The target is the DNA repair protein RadC from Sphingomonas, or possibly one domain of it.

Target sequence: MLLEFGSLGRVLAASPARLRQVVPNAPLVVSHLSDTRTAMMEAFRSELSSRPLVSSWNDLLEYLMADMALLLNERVRVLHLNTRNLLIRDEVMSEGTIDQAAFYVREIVRRALELGSASIVVAHNHPSGSPEPSRADIDLTRRLKHGCDAVGVRLFDHVIVAAEGHASFRARGLL

Starting minibinder: SRRAALRWLRMSIRRVRKHIRRRQARVAARARRGEDGPASQADASQVVLLQSVLPTLEALYRLLQ

The two are predicted to dock like this:
Amino acid sequence: MLLEFGSLGRVLAASPARLRQVVPNAPLVVSHLSDTRTAMMEAFRSELSSRPLVSSWNDLLEYLMADMALLLNERVRVLHLNTRNLLIRDEVMSEGTIDQAAFYVREIVRRALELGSASIVVAHNHPSGSPEPSRADIDLTRRLKHGCDAVGVRLFDHVIVAAEGHASFRARGLL
Amino acid sequence: SRRAALRWLRMSIRRVRKHIRRRQARVAARARRGEDGPASQADASQVVLLQSVLPTLEALYRLLQ
Repeated sequence: MLLEFGSLGRVLAASPARLRQVVPNAPLVVSHLSDTRTAMMEAFRSELSSRPLVSSWNDLLEYLMADMALLLNERVRVLHLNTRNLLIRDEVMSEGTIDQAAFYVREIVRRALELGSASIVVAHNHPSGSPEPSRADIDLTRRLKHGCDAVGVRLFDHVIVAAEGHASFRARGLL
Repeated sequence: SRRAALRWLRMSIRRVRKHIRRRQARVAARARRGEDGPASQADASQVVLLQSVLPTLEALYRLLQ
């Protein structure tokens, strides 16, 4: 039975639980679509690990757009880099609203210190479809930059992804 | 929406094809230099995997048009 998605194509961007709602009587189809998504995302991600992230920036944007642009809820992802700008860890921090800035700043800085990160890139999605930074996004980014600076970690960029496109805080002079 | 899903599929197909071509080009370049090792094996394995992904994405795109 097809539900509120309205299309099977959106199914690949959805979680396994959402897939079961759209195609409840075809577990082999759900498994195949999930495996397809996993294989595709792993291939995109593996390109990010072989070179400094600044040399792979377009590949990073493609990865983030494929992973997060169509999510129904906000997801915050943090890419941790070493002193050579090589990706050492790619983590999802939370599946919640971005407006809890103090909690996010504390948890991101804690993980950066635990991992020994020299710099980080933060990414999140807007379910609305617009990549335009909100006031809450701008306030979070300022607080996060301050917290990172205090402990010797560089916030390299904050990227917003959405159905209509992406936005870089660095490119917009907001960092 | 259906337009956003079609756009995502179109872009994903394009990205998968780009990744296939890029990895194949790297394997070919290494082979010309006599450098067939773990990096080429990894690229070749990923090409096989990505080639298996394309029919599924293309079928979904066609169904939603």

Every structure and every effect described here comes from computer prediction, with nothing measured in the lab.

Hypothetically, would Thr56Ser make this binder worse at binding the target or better? Thr56, on the binder's second helix, hydrogen bonds to the target's His32 and rests against its Thr36. The prediction is worse. Serine keeps the hydrogen bond but leans on His32, leaving Thr36 to the binder's Leu57. Threonine's extra methyl group probably gives the closer fit. The starting design remains the template, the best design so far, on which the next mutant is built.

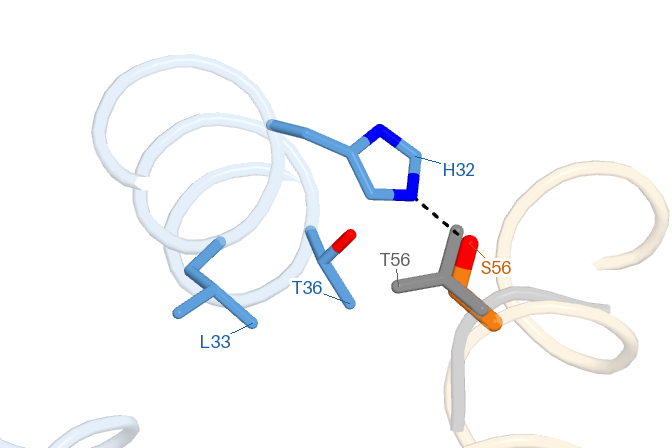
Thr56Ser beside the target's His32, Leu33 and Thr36, with the old side chain in gray, the new one in orange and target residues in blue. Here and below, any dashes link polar atoms that lie close in one sampled model; the text goes by what most predictions agree on, which may be fewer bonds.

Does the Ala5Glu mutant represent an improvement in binding? Ala5, early in the first helix, only grazes the target's Ser7, Gly9 and Leu70. Yes, the model predicts an improvement. Glutamate lies against the target's Gly9 and Arg10, forming both a salt bridge and a backbone hydrogen bond with that arginine. The binder's Leu60 and Leu64 each give up a contact, but a side chain long enough to reach this patch seems to be worth more. This mutant becomes the template.

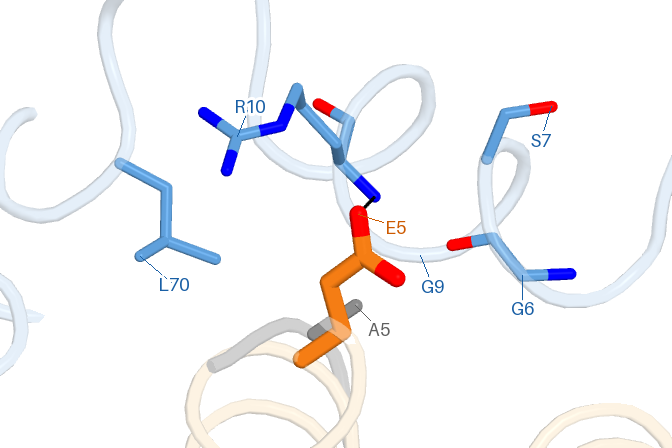
Ala5Glu with the target's Ser7, Gly9, Arg10 and Leu70.

Arg15, on the first helix, packs against the target's Phe44 and Glu62. Is Arg15Phe harmful or helpful? Neither, according to the prediction. The ring meets the same two residues, and the binder's Met11 picks up the target's Met65. A large aromatic surface can apparently stand in for arginine here, even without the charge. The template keeps Arg15.

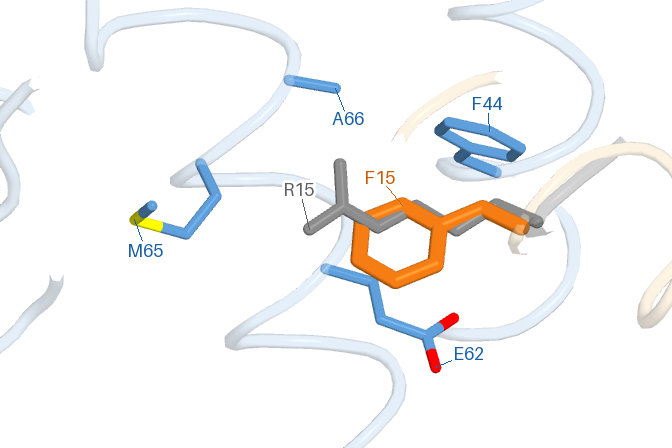
Arg15Phe with the target's Phe44, Glu62, Met65 and Ala66.

Should I prioritize Gln46Ile when choosing which binders to make? Gln46 sits on the second helix, just brushing the target's Glu42 and Ala43. There is no particular reason to, as predicted binding is unchanged. Isoleucine does settle onto Ala43, but covering one small methyl group probably adds little. The mutation is left behind.

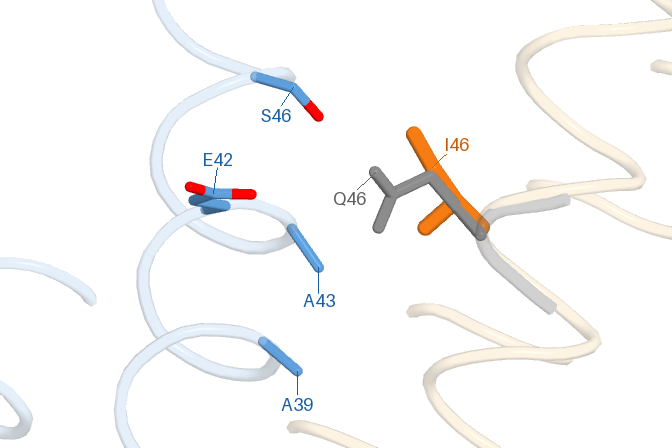
Gln46Ile near the target's Ala39, Glu42, Ala43 and Ser46.

Ser12, on the binder's first helix, sits against the target's Met40. Would Ser12Asn make binding worse or better? Better, in the model. Asparagine has the same partner and gains no new one, so the contacts alone don't explain the result. Its somewhat larger side chain may fill the space beside Met40 more snugly. The template now carries both Glu5 and Asn12.

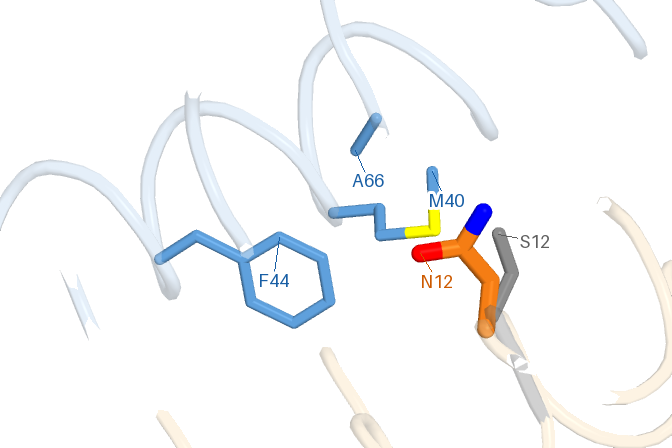
Ser12Asn with the target's Met40, Phe44 and Ala66.

Is the Arg30Ala mutant an improvement? Arg30 lies far along the first helix and has no lasting contact with the target. No, computed binding is neither better nor worse. Alanine touches nothing either, and it suits a helix well, so there seems to be little at stake. Arg30 stays.

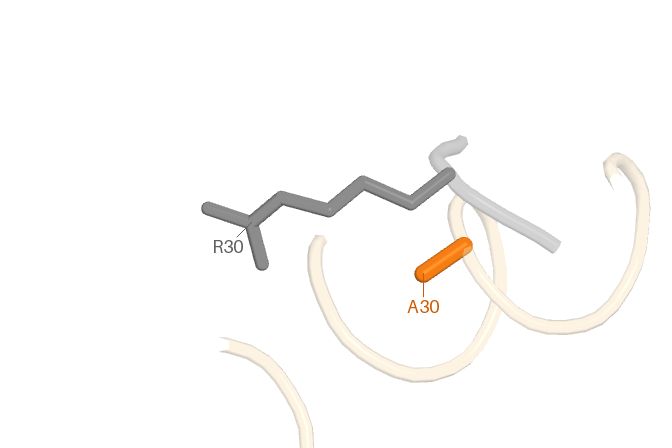
Arg30Ala, with no target residue near enough to be drawn.

Is Asn12Ala harmful or helpful? It replaces the asparagine that now rests on the target's Met40. Very harmful, by the prediction. Alanine hardly reaches Met40 or the neighboring Phe44. Other contacts shift too: the binder's Arg15 gains a salt bridge to the target's Glu62, while its Gln46 slips off the target's Ala43. A lone methyl group likely leaves a gap in the middle of the interface, and the template keeps Asn12.

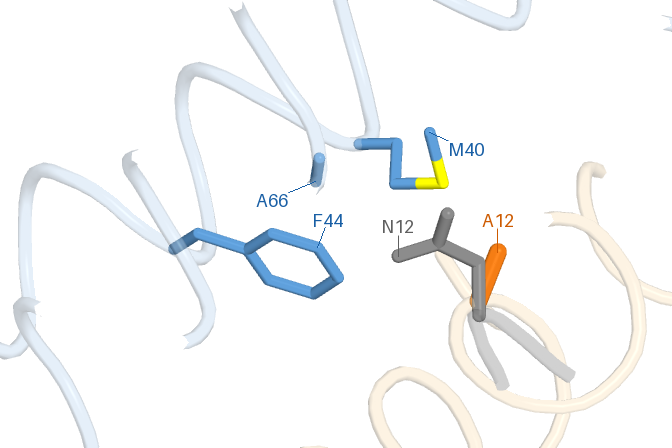
Asn12Ala with the target's Met40, Phe44 and Ala66.

Val53, on the second helix, packs against the target's Thr36. Does Val53Ile deserve priority? Not especially, since binding is expected to stay about the same. Isoleucine extends to the target's Ala39 and Met40 as well, and the binder's Leu57 joins it on Thr36. There is evidently room for the extra carbon, but touching more residues need not mean a better fit. The template keeps valine.

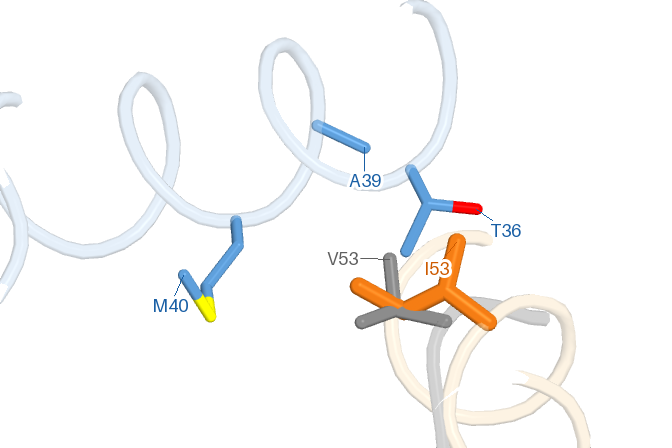
Val53Ile with the target's Thr36, Ala39 and Met40.

Arg22 reaches from the first helix to form salt bridges with the target's Glu47 and Asp59. Hypothetically, would Arg22Pro weaken binding or strengthen it? The model says it would weaken it greatly. Proline makes no stable contact, so both bridges go, and the binder's Glu5 and Gln46 also lose some packing. Proline lacks the backbone NH that a helix needs for its hydrogen bonding, so a disturbed helix may compound the lost charge. This mutant can't separate the two effects, and it is dropped.

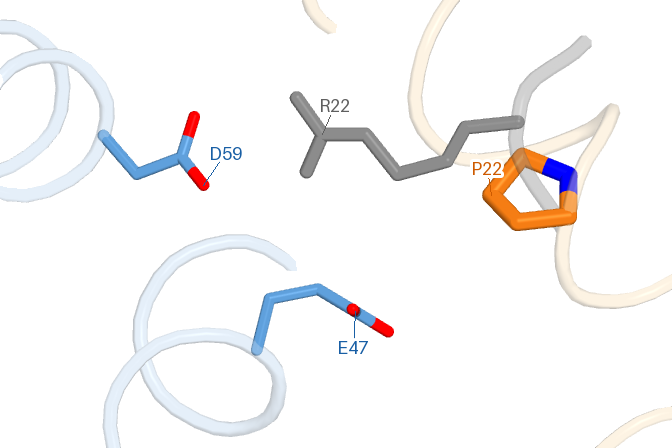
Arg22Pro with the target's Glu47 and Asp59.

Does Arg15Met improve on the template, whose arginine lies across the target's Phe44 and Glu62? No, it is a predicted regression. Methionine touches both residues, and the binder's Met11 and Val53 gain contacts, but its Trp8 loses hold of the target's Met40. Since phenylalanine was tolerated, the missing charge is unlikely to be the whole story. Perhaps the site prefers a broad, flat group, which arginine and phenylalanine both supply. Arg15 is retained.

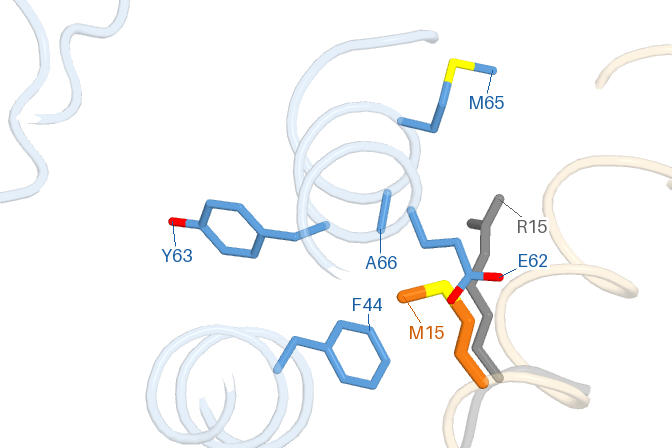
Arg15Met with the target's Phe44, Glu62, Met65 and Ala66.

Is Asn12Leu a help or a harm, given that the asparagine's partner is the target's Met40? A harm, the prediction suggests. Leucine touches both Met40 and the target's Ala66, but the binder's Trp8, one turn away, rearranges. It loses Met40, and its backbone hydrogen bond moves from the target's Ala66 to Met65. Leucine may be crowding the tryptophan, whereas serine and alanine seem too small. Asn12 stays in the template.

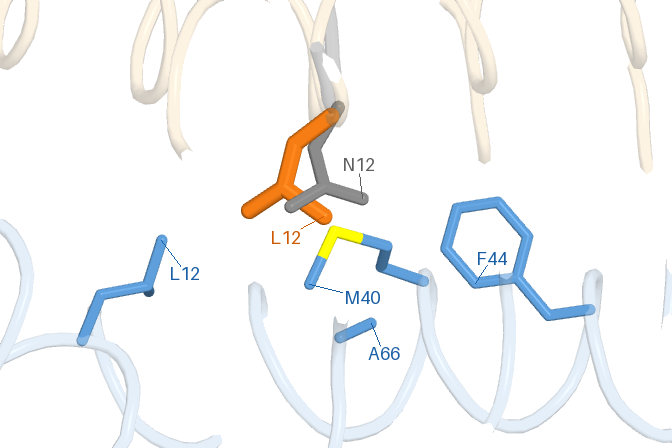
Asn12Leu with the target's Leu12, Met40, Phe44 and Ala66.

Should I prioritize Gln46Ile now that the template has Asn12, and the binder's Gln46 packs against the target's Ala43? Again there is no particular reason, because modelled binding holds steady. Isoleucine takes over the same contact, and the binder's Val53 adds one with the target's Ala39. This spot seems indifferent to the choice between a polar and a greasy side chain, and glutamine remains.

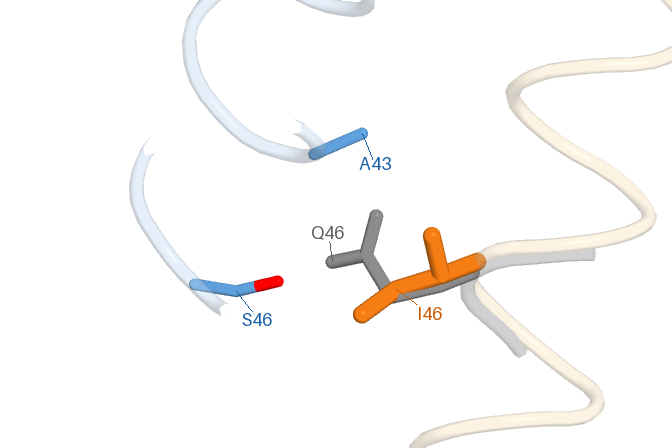
Gln46Ile with the target's Ala43 and Ser46.

Arg23, on the first helix, hydrogen bonds to the target's Ser46 and to the backbone of its Ala43, and lies along its Glu47 while forming a salt bridge with it. Would Arg23Tyr make the binder worse or better? Far worse, as modelled. Tyrosine hydrogen bonds to Ser46 and Glu47, but the salt bridge and the backbone bond disappear, and the binder's Gln46 comes off Ala43. One neutral hydroxyl on a rigid ring probably can't replace a charged group that donates hydrogen bonds in several directions. The template is unchanged.

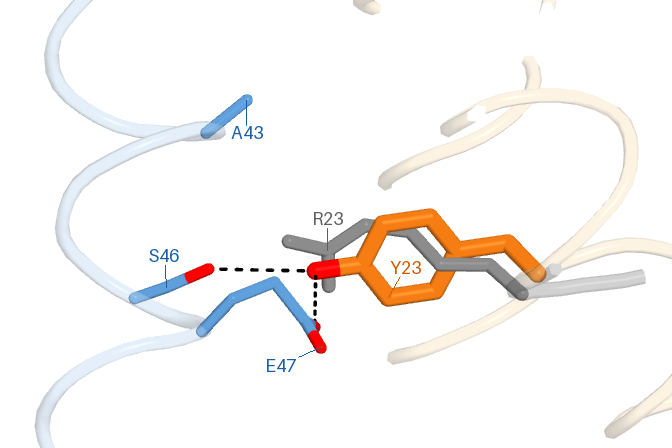
Arg23Tyr with the target's Ala43, Ser46 and Glu47.

In the current template, Glu5 packs against the target's Ser7, Gly9 and Arg10, though its earlier salt bridge no longer shows up. Does Glu5Ile represent an improvement? No, binding is predicted to be much the same. Isoleucine still covers Gly9 and Arg10. That suggests the earlier gain over alanine owes more to reach and packing than to negative charge. Glu5 is kept.

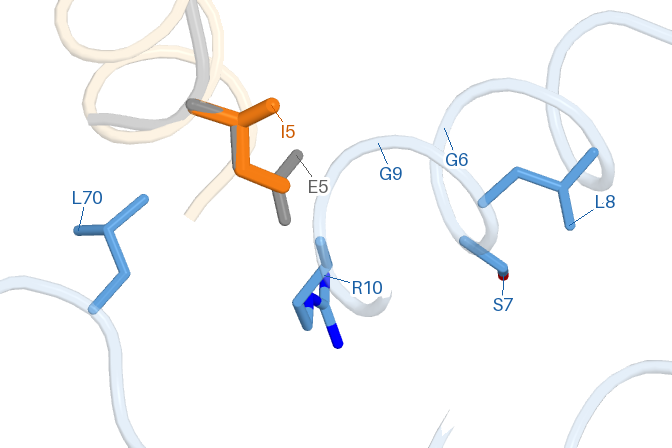
Glu5Ile with the target's Ser7, Gly9, Arg10 and Leu70.

Is Leu64Asn harmful or helpful? Leu64, at the end of the second helix, only skims the target's Gly9. Neither, going by the model. Asparagine finds no regular partner, but the leucine was probably contributing too little to be missed. The mutation is not carried forward.

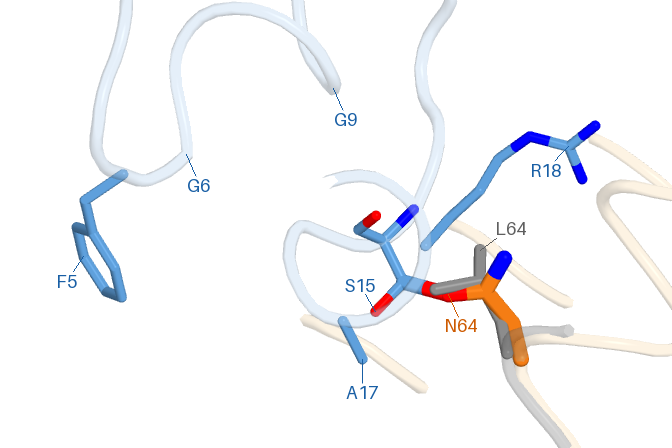
Leu64Asn near the target's Phe5, Gly6 and Gly9.

Should Leu64Tyr, which replaces that same leucine at the fringe of the target's Gly9, move up my list? There is no real case for it, with computed binding about level. Tyrosine packs against the target's Leu2, Ser7 and Leu8 and hydrogen bonds to the Leu8 backbone. These contacts don't account for the flat result, though a helix end may be too mobile to profit from them. The template keeps Leu64.

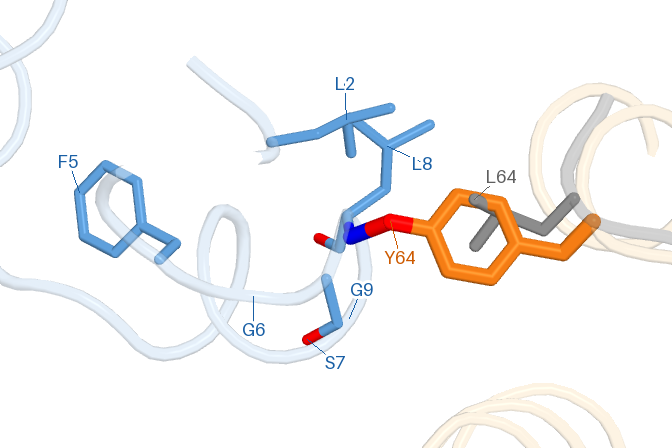
Leu64Tyr with the target's Leu2, Ser7, Leu8 and Gly9.

Hypothetically, would Arg23Leu make binding worse or better? It replaces the arginine that ties together the target's Ala43, Ser46 and Glu47. Worse, says the prediction, though the drop is smaller than with tyrosine. Leucine can form neither side-chain hydrogen bonds nor a salt bridge, and it scarcely reaches Glu47. Both replacements point to a need for arginine's charged tip, and tyrosine's bulk may carry an added cost. Arg23 stays.

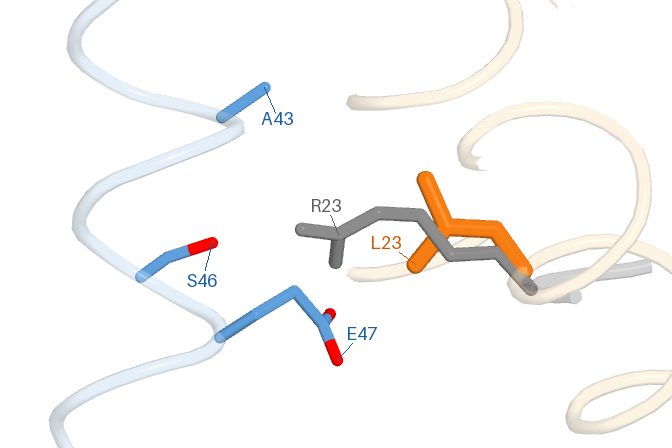
Arg23Leu with the target's Ala43, Ser46 and Glu47.

Lys18, in the middle of the first helix, forms salt bridges with the target's Asp59 and Glu62. Is the Lys18Pro mutant an improvement? No, the model predicts a regression. Proline holds on to neither residue, and the binder's Arg22 loses its bridge to the target's Glu47, although its Arg15 gains one to Glu62. As at position 22, lost charge and a strained helix are both plausible causes. The template keeps Lys18.

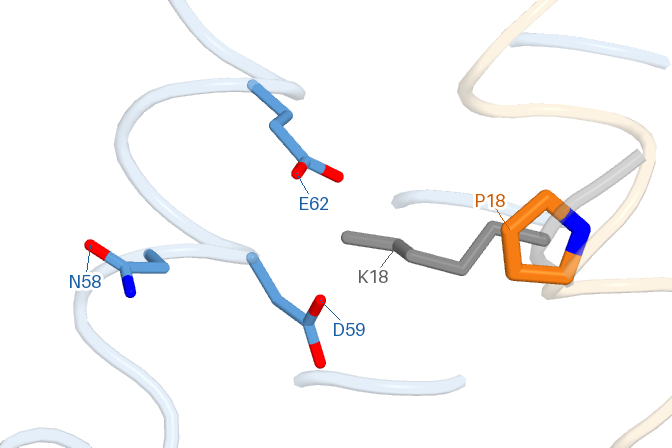
Lys18Pro with the target's Asn58, Asp59 and Glu62.

The best design overall carries just Ala5Glu and Ser12Asn. It is predicted to bind far better than the starting design, and the model is confident about its interface.

Final sequence: SRRAELRWLRMNIRRVRKHIRRRQARVAARARRGEDGPASQADASQVVLLQSVLPTLEALYRLLQ

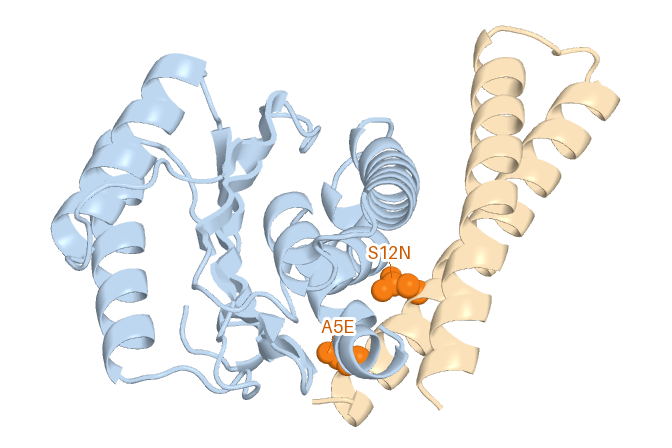
The whole final complex, with the target in pale blue, the binder in pale orange and the side chains that differ from the start as orange spheres.

So what does RadC want from a binder? The predictions favor a first helix that fits closely around the target's Met40 and Phe44, using Trp8, Asn12, Arg15 and Val16. Position 12 is particular about its side chain, with asparagine ahead of serine, alanine and leucine. Position 15 takes arginine or phenylalanine but does less well with methionine. Trp8 and Val16 are never mutated, so their importance is inferred from their contacts. Position 5 seems to need enough side chain to reach the target's Gly9 and Arg10, and either glutamate or isoleucine will do.

Farther along that helix, the predictions favor positive charge facing the target's Glu47, Asp59 and Glu62, supplied by Lys18, Arg22, Arg23 and the untested Arg26. The evidence is clearest for Arg23, since positions 18 and 22 are probed only with proline. On the second helix, threonine is preferred to serine at position 56, against the target's His32 and Thr36. Binder positions 30, 46, 53 and 64 tolerate the mutations tried, with no predicted gain even where contacts are added. The things to avoid are prolines within the first helix, tyrosine or leucine in place of Arg23, and a side chain at position 12 that leaves a gap or displaces Trp8.